The starting design is a 94-residue helical minibinder, modelled against the RNA polymerase sigma factor SigS from Macrococcus.

Target: MFEETKNKYEKLIFHLIYKYHLTYDFDEFYQMALIKLWELDQSYDPNKTPNKDHYIYTKLKFFFIDEIRKLSKRNERFILMNDDIMYHNNHFNDSYDNLTLKEIKYYLSREEYQWLTLFLKGYSMKEIAADMKVSVSTIKKYKKNAQKKLTFFYHDY

Starting binder: SDEALRRIAELVREAGTPDEEVLRRVLDEIDEIVDENDFSDEEVERIISALFFASLSGSALTYVMYMYAFEAEEETQFVRVTKRTLLRLLEAAN

Computed backbone of the complex, before any changes:
């Protein structure tokens, strides 16, 4: 029943509304988030995404980010609130933002993760190819796949 | 140097948004300022820490930093230190 889903995720919706400084129009954003939550509950497939809490959190977060981007382009309200951001970030910057970072490792293949680690250490494609005993073409493939997975994970998943 | 630090402080305040276009512009402008000035790696690390402290969403900033690093044609000082920060975050996620 949706009432159970609403009760389970209501505090998450409150958290996101406060985190993104949307309390100036709380009832509207809460209403939009409930509609989105209902859609996510109806579309959730445990065979595709075994962690429902992560699925709901990620999709609601991206929903709010998308709405804020629309507002930023239309009325710049988000920019005008900039002076308070340091205070609110200190109070509400918690493990929810770090959840997607923890999961990147699980979405990359072992070889893609190994490539990414070496890339971040500053090694060139040739140096990485030599270390991993693969072609530079294979390294380019690992980079392309990792970029697609990070983009999907951040925007769609 | 004082002018560069003042401009960086303005850019850090602008990073208080999940807007990817704004975040990309902020990184571009900081990269140019760091490239045109004599900053230590430690000073660049402090700038990146200030970006995360000011950010509305650490995930949005992290994602844009990954894309910025992947798309970089040259490894500037700012890109190198950004990669180091991303590596620390990735390894801390064990």
């Amino acid at each position: 029943m949706f009432e159970e889903t609403k009760n389970k995720y209501e505090k998450l919706i409150f958290h996101l509304i406060y985190k993104y400084h949307l309390t100036y129009d709380f009832d509207e954003f809460y209403q939009m988030a409930l509609i989105k939550l209902w859609e996510l509950d109806q579309s959730y497939d445990p065979n595709k995404t075994p962690n429902k809490d992560h699925y709901i959190y990620t999709k609601l977060k991206f929903f709010f980010i998308d709405e804020i981007r629309k507002l930023s382009k239309r009325n710049e309200r988000f920019i005008l609130m900039n002076d308070d951001i340091m205070y609110h970030n200190n109070h509400f910057n918690d493990s929810y933002d770090n959840l997607t970072l923890k999961e990147i490792k699980y979405y990359l293949s072992r070889e893609e993760y190994q490539w990414l680690t070496l890339f971040l250490k500053g090694y060139s494609m040739k140096e990485i190819a030599a270390d991993m005993k693969v072609s530079v073409s294979t390294i380019k493939k690992y980079k392309k796949n990792a970029q697609k997975k990070l983009t999907f994970f951040y925007h769609d998943y | 140097s004082d002018e560069a630090l003042r401009r960086i402080a303005e850019l850090v305040r602008e990073a208080g948004t999940p807007d990817e276009e704004v975040l990309r512009r902020v990184l571009d402008e900081i990269d140019e300022i760091v490239d045109e000035n004599d900053f230590s790696d430690e000073e660049v690390e402090r700038i990146i820490s200030a970006l995360f402290f000011a950010s509305l969403s650490g995930s949005a900033l992290t994602y844009v930093m990954y894309m910025y690093a992947f798309e970089a044609e040259e490894e500037t000082q700012f890109v190198r230190v950004t990669k180091r920060t991303l590596l620390r975050l990735l390894e801390a996620a064990n």

The binder sits mainly on its fourth and fifth helices. Helix 4 lays Y63, Y66, M67 and F70 across a largely hydrophobic surface that includes target L116, F119, L150 and Y154. Helix 5 brings K83, L86, L87 and L90 against the target stretch from Y113 to K121. All structures and outcomes here are computational predictions, judged at the interface, and none has been measured.

The first mutant is K83→M, and predicted binding is reduced. Methionine lies against target F119 and L120 just as lysine does, although the binder settles differently. The contacts leave the loss unexplained.

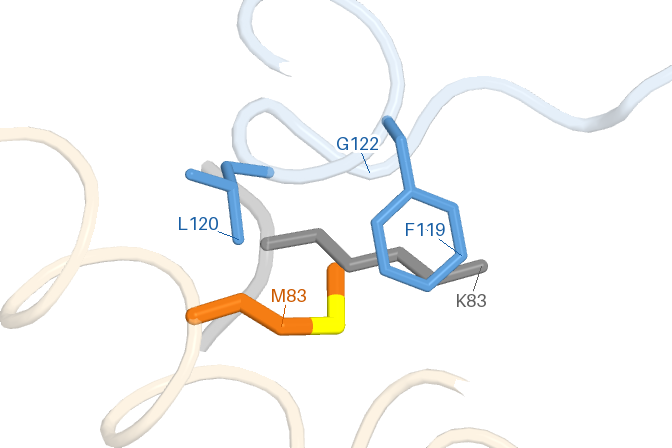
K83→M beside target F119 and L120, with the old side chain gray, the new one orange and target residues blue. Only one of the repeated predictions is pictured each time, with dashes for its possible hydrogen bonds; only those that persist from model to model count as bonds in the text.

With P18→I, E20→D and K83→A together, predicted binding is greatly reduced, and no reliable complex emerges. In the baseline, loop residue P18 grazes target Y154, and E20 in helix 2 hydrogen-bonds to target H155. Shortening E20 and K83 could strip away useful contacts, but no single substitution can be blamed.

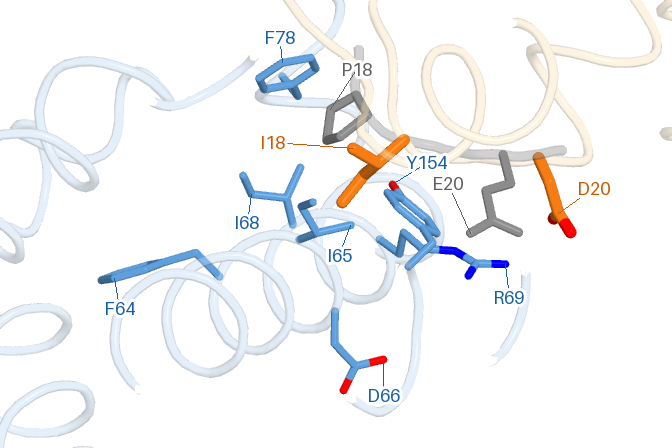
P18→I and E20→D overlaid on the earlier pose, near target I65, R69 and Y154.

Combining A54→E, Y66→F and L87→I leaves predicted binding essentially unchanged. F66 keeps target L116 and trades L120 and L150 for L101 and I104. I87 retains the leucine's partners, while position 54 in helix 3 stays marginal. Gains and losses may be cancelling.

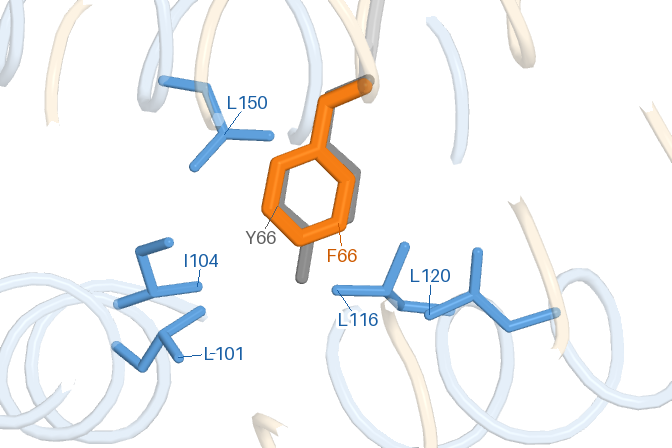
Y66→F among target L101, I104, L116, L120 and L150, with the old binder overlaid on the new pose.

For E20→Y alone, predicted binding is reduced. The tyrosine still touches target H155, but its hydrogen bond goes to the backbone of target Y154, and the binder moves. The carboxylate's bond to the histidine is probably the more useful one.

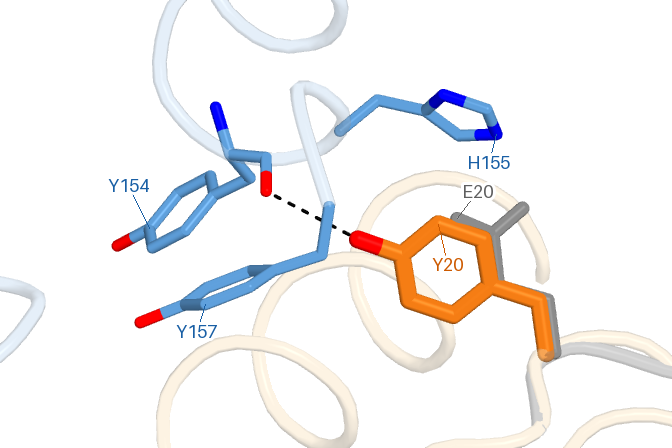
E20→Y near target Y154 and H155, with the old binder overlaid on the new pose.

The triple mutant F53→I, S59→W and Y63→H also has reduced predicted binding. At the start of helix 4, tryptophan replaces serine's hydrogen bonds to target K61 and T100 with packing against T100, F153 and Y154. H63 loses target L150 and the hydrogen bond to T151, while I53 gives up target M86 for a backbone bond to N90. Any of these could contribute.

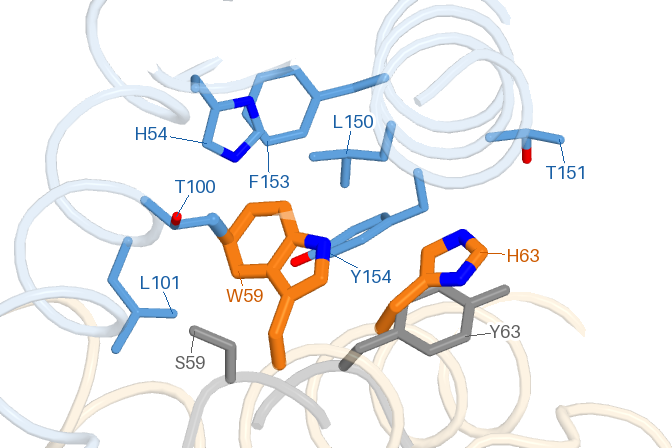
S59→W and Y63→H near target T100, T151, F153 and Y154.

S59→Y on its own reduces predicted binding. The ring reaches target K61, F62, I65, T100 and Y154, but the serine's hydrogen bonds disappear and binder A60 comes away from Y154. As in the tryptophan mutant, a bulky side chain here seems to disturb how the helix sits.

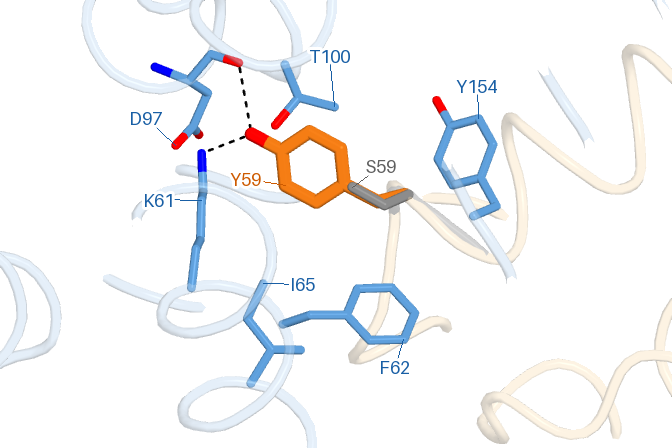
S59→Y among target K61, F62, I65, T100 and Y154, with the old binder overlaid on the new pose.

Predicted binding is unchanged by T62→I. This helix 4 threonine only brushes target L101, and isoleucine rests against target D97 instead. A carboxylate offers a hydrophobic side chain little, which may be why nothing is gained.

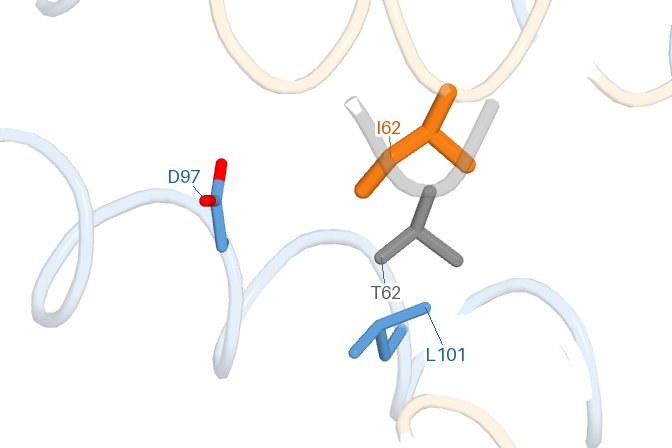
T62→I beside target D97 and L101.

With S57→Y, predicted binding is reduced. The serine, in the loop before helix 4, lightly touches target Y20 and D97, whereas tyrosine finds no lasting partner. The binder repositions, perhaps because the loop accommodates the ring poorly.

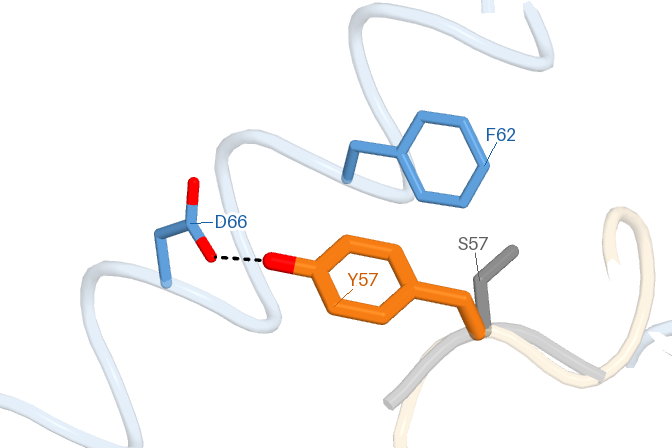
S57→Y near target F62 and D66, with the old binder overlaid on the new pose.

E21→D leaves predicted binding unchanged. Neither side chain at this helix 2 position holds a contact with the target, and the charge is preserved.

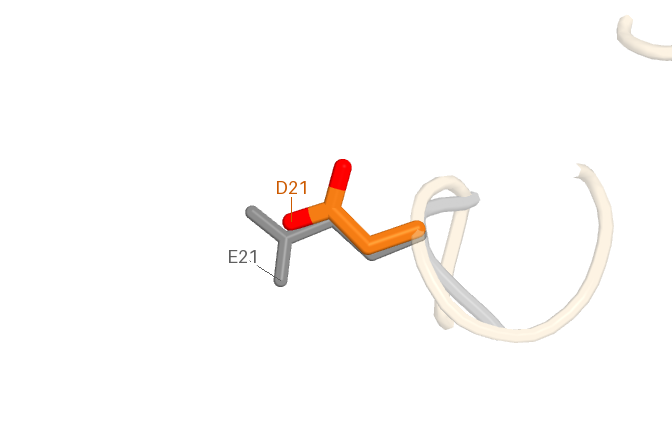
E21→D with the old binder overlaid on the new pose and no target residue close enough to draw.

When T17→M, L56→T and Y63→N are combined, predicted binding is sharply reduced. The two loop positions make little or no contact before or after. N63, however, keeps only target Y154, losing L150, T151 and H155, and binder E20 loses its bond to H155 too. The missing tyrosine is the likeliest cause, though it is not isolated.

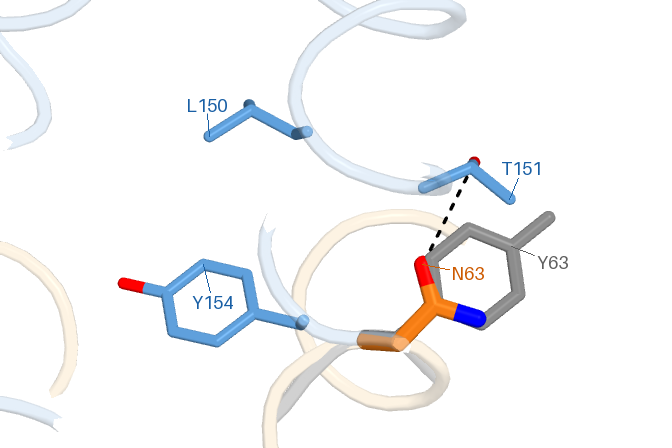
Y63→N beside target L150, T151 and Y154, with the old binder overlaid on the new pose.

At the C-terminus, N94→D leaves predicted binding about where it was. A hydrogen bond to target K105 becomes a salt bridge, while binder F53 loses target M86. A charge pair at a chain end may be too exposed to water to add much.

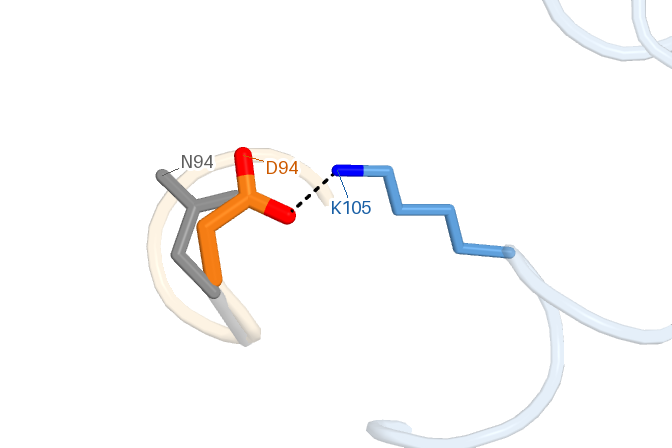
N94→D beside target K105.

Next come F53→H, A54→I and A60→G, with predicted binding again unchanged. H53 moves from target M86 to I79, I54 skims target R77, and G60 loses the alanine's contact with target Y154. Binder E43 and R46 take up M86, suggesting that helix 3 has several comparable ways to meet this target loop.

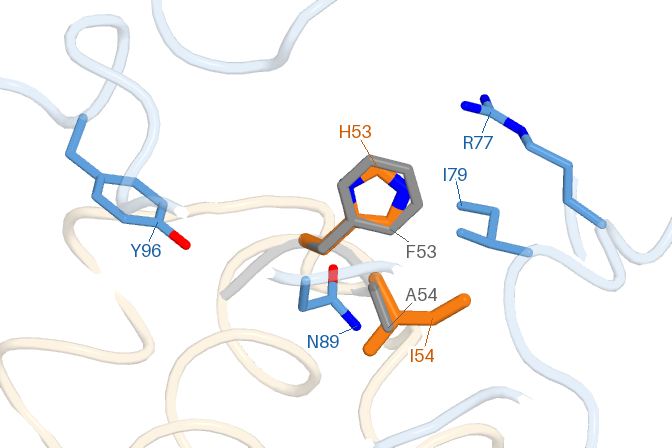
F53→H and A54→I near target R77, I79, N89 and Y96.

With F53→Y, F70→I and L89→R, predicted binding is improved. The binder reseats, and Y53 leaves target M86 to lie against E76, F78 and F92, with hydrogen bonds involving target K73 and E76. The smaller I70 keeps target W115, F119, K143 and Q147 but releases L116 and L150. On helix 5, where L89 had no steady partner, arginine forms salt bridges with target D94 and D97. The new contacts plausibly outweigh the lost ones, but the credit cannot be divided. All three substitutions enter the baseline.

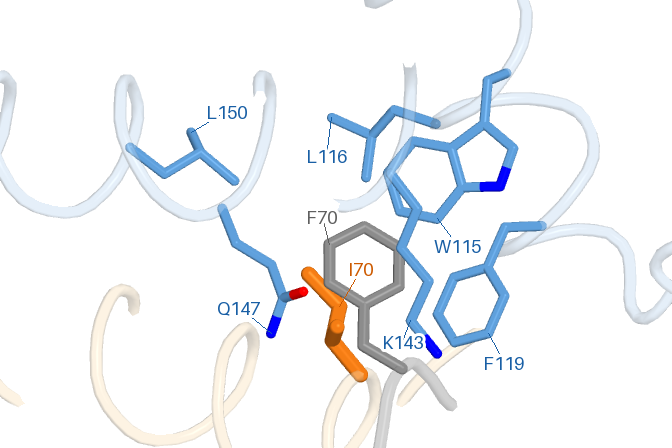
F70→I among target W115, L116, F119, K143, Q147 and L150.

On this new baseline, K83→F, L87→F and L90→G leave predicted binding severely reduced, with no dependable model of the complex. The original residues cover target F119 and L120, T117 and K121, and L101 and Y113. Two rigid rings may crowd that surface, while glycine removes a side chain and tends to destabilize a helix.

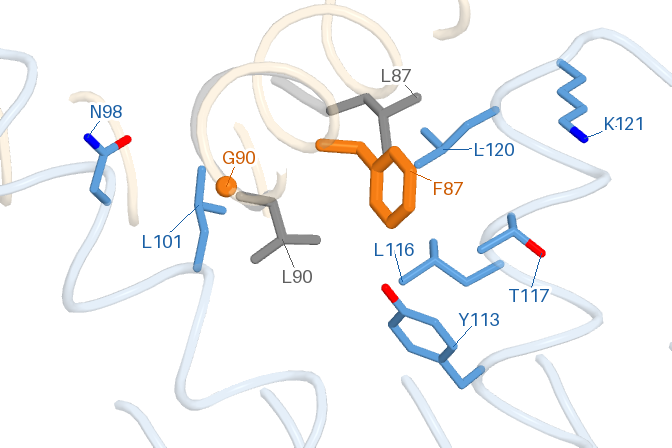
L87→F and L90→G near target L101, Y113, T117, L120 and K121.

Y66→F, now made alone, improves predicted binding and is carried forward. The tyrosine touches target L116 and L120, while phenylalanine reaches L101, I104, L116 and Y154. Without a hydroxyl that needs a polar partner, the ring presumably suits this hydrophobic site better. Binder R89 also gains target L101, though it loses its bridge to D94. The earlier neutral mutant containing F66 had other substitutions and a different baseline, either of which could have masked the benefit.

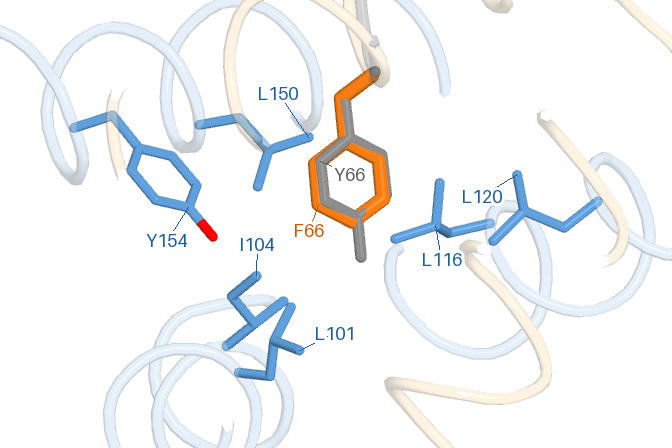
Y66→F among target L101, I104, L116, L120, L150 and Y154.

Predicted binding is unchanged with A9→D. Neither residue at this helix 1 position engages the target consistently. Elsewhere, binder R89 regains target D94 and binder Y53 loses target F78.

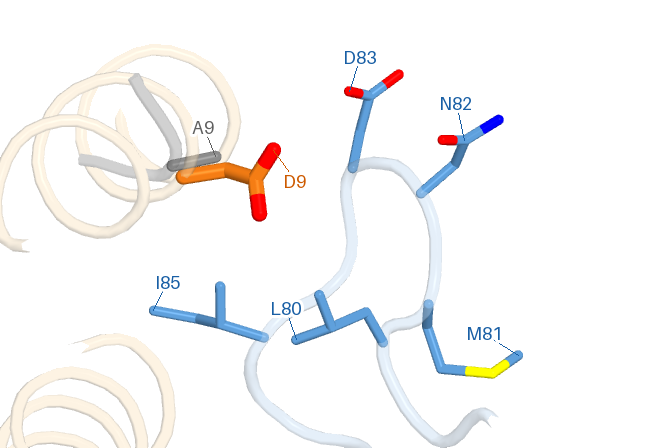
A9→D near target L80, N82, D83 and I85.

E20→Y, repeated on the current baseline, again reduces predicted binding. This time the tyrosine makes no persistent target contact, and binder M67 slips off target L150. Both E20→Y mutants lose the hydrogen bond to target H155, which supports its importance.

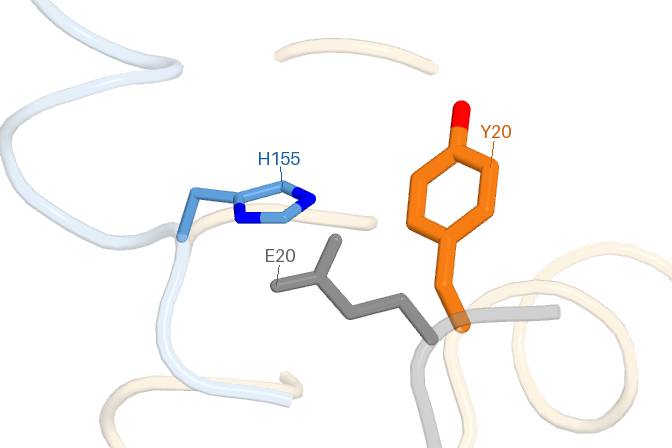
E20→Y beside target H155.

The best design carries F53→Y, Y66→F, F70→I and L89→R. Its predicted binding is greatly improved over the start, and its interface is modelled with confidence.

Final binder: SDEALRRIAELVREAGTPDEEVLRRVLDEIDEIVDENDFSDEEVERIISALFYASLSGSALTYVMFMYAIEAEEETQFVRVTKRTLLRRLEAAN

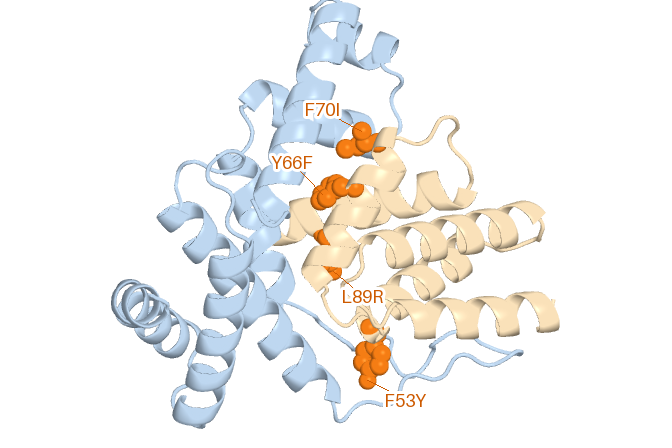
The final complex, with the target pale blue, the binder pale orange and side chains that differ from the start as orange spheres.

For this target, the predictions favor a hydrophobic core with polar anchors around it. Helix 4 supplies Y63 against target L150 and Y154, with a hydrogen bond to T151, and F66 against target L101, I104 and L116, where phenylalanine is preferred to tyrosine. Binder M67 and I70 extend that surface toward target W115 and F119. Helix 5 contributes the long side chain of K83 and leucines at 86, 87 and 90, covering target L120 and L101.

Around this core, the models favor E20 for target H155 and small polar residues at 57 and 59, where both serines end up hydrogen-bonded to target D66. Binder Y53 against target F78 and F92, and R89 paired with target D97, belong to the best design, although their benefit is seen only together with I70. The predictions argue against aromatic rings at 20, 57 and 59, against methionine at 83 and, less certainly, against shrinking Y63 or remodelling the contact face of helix 5.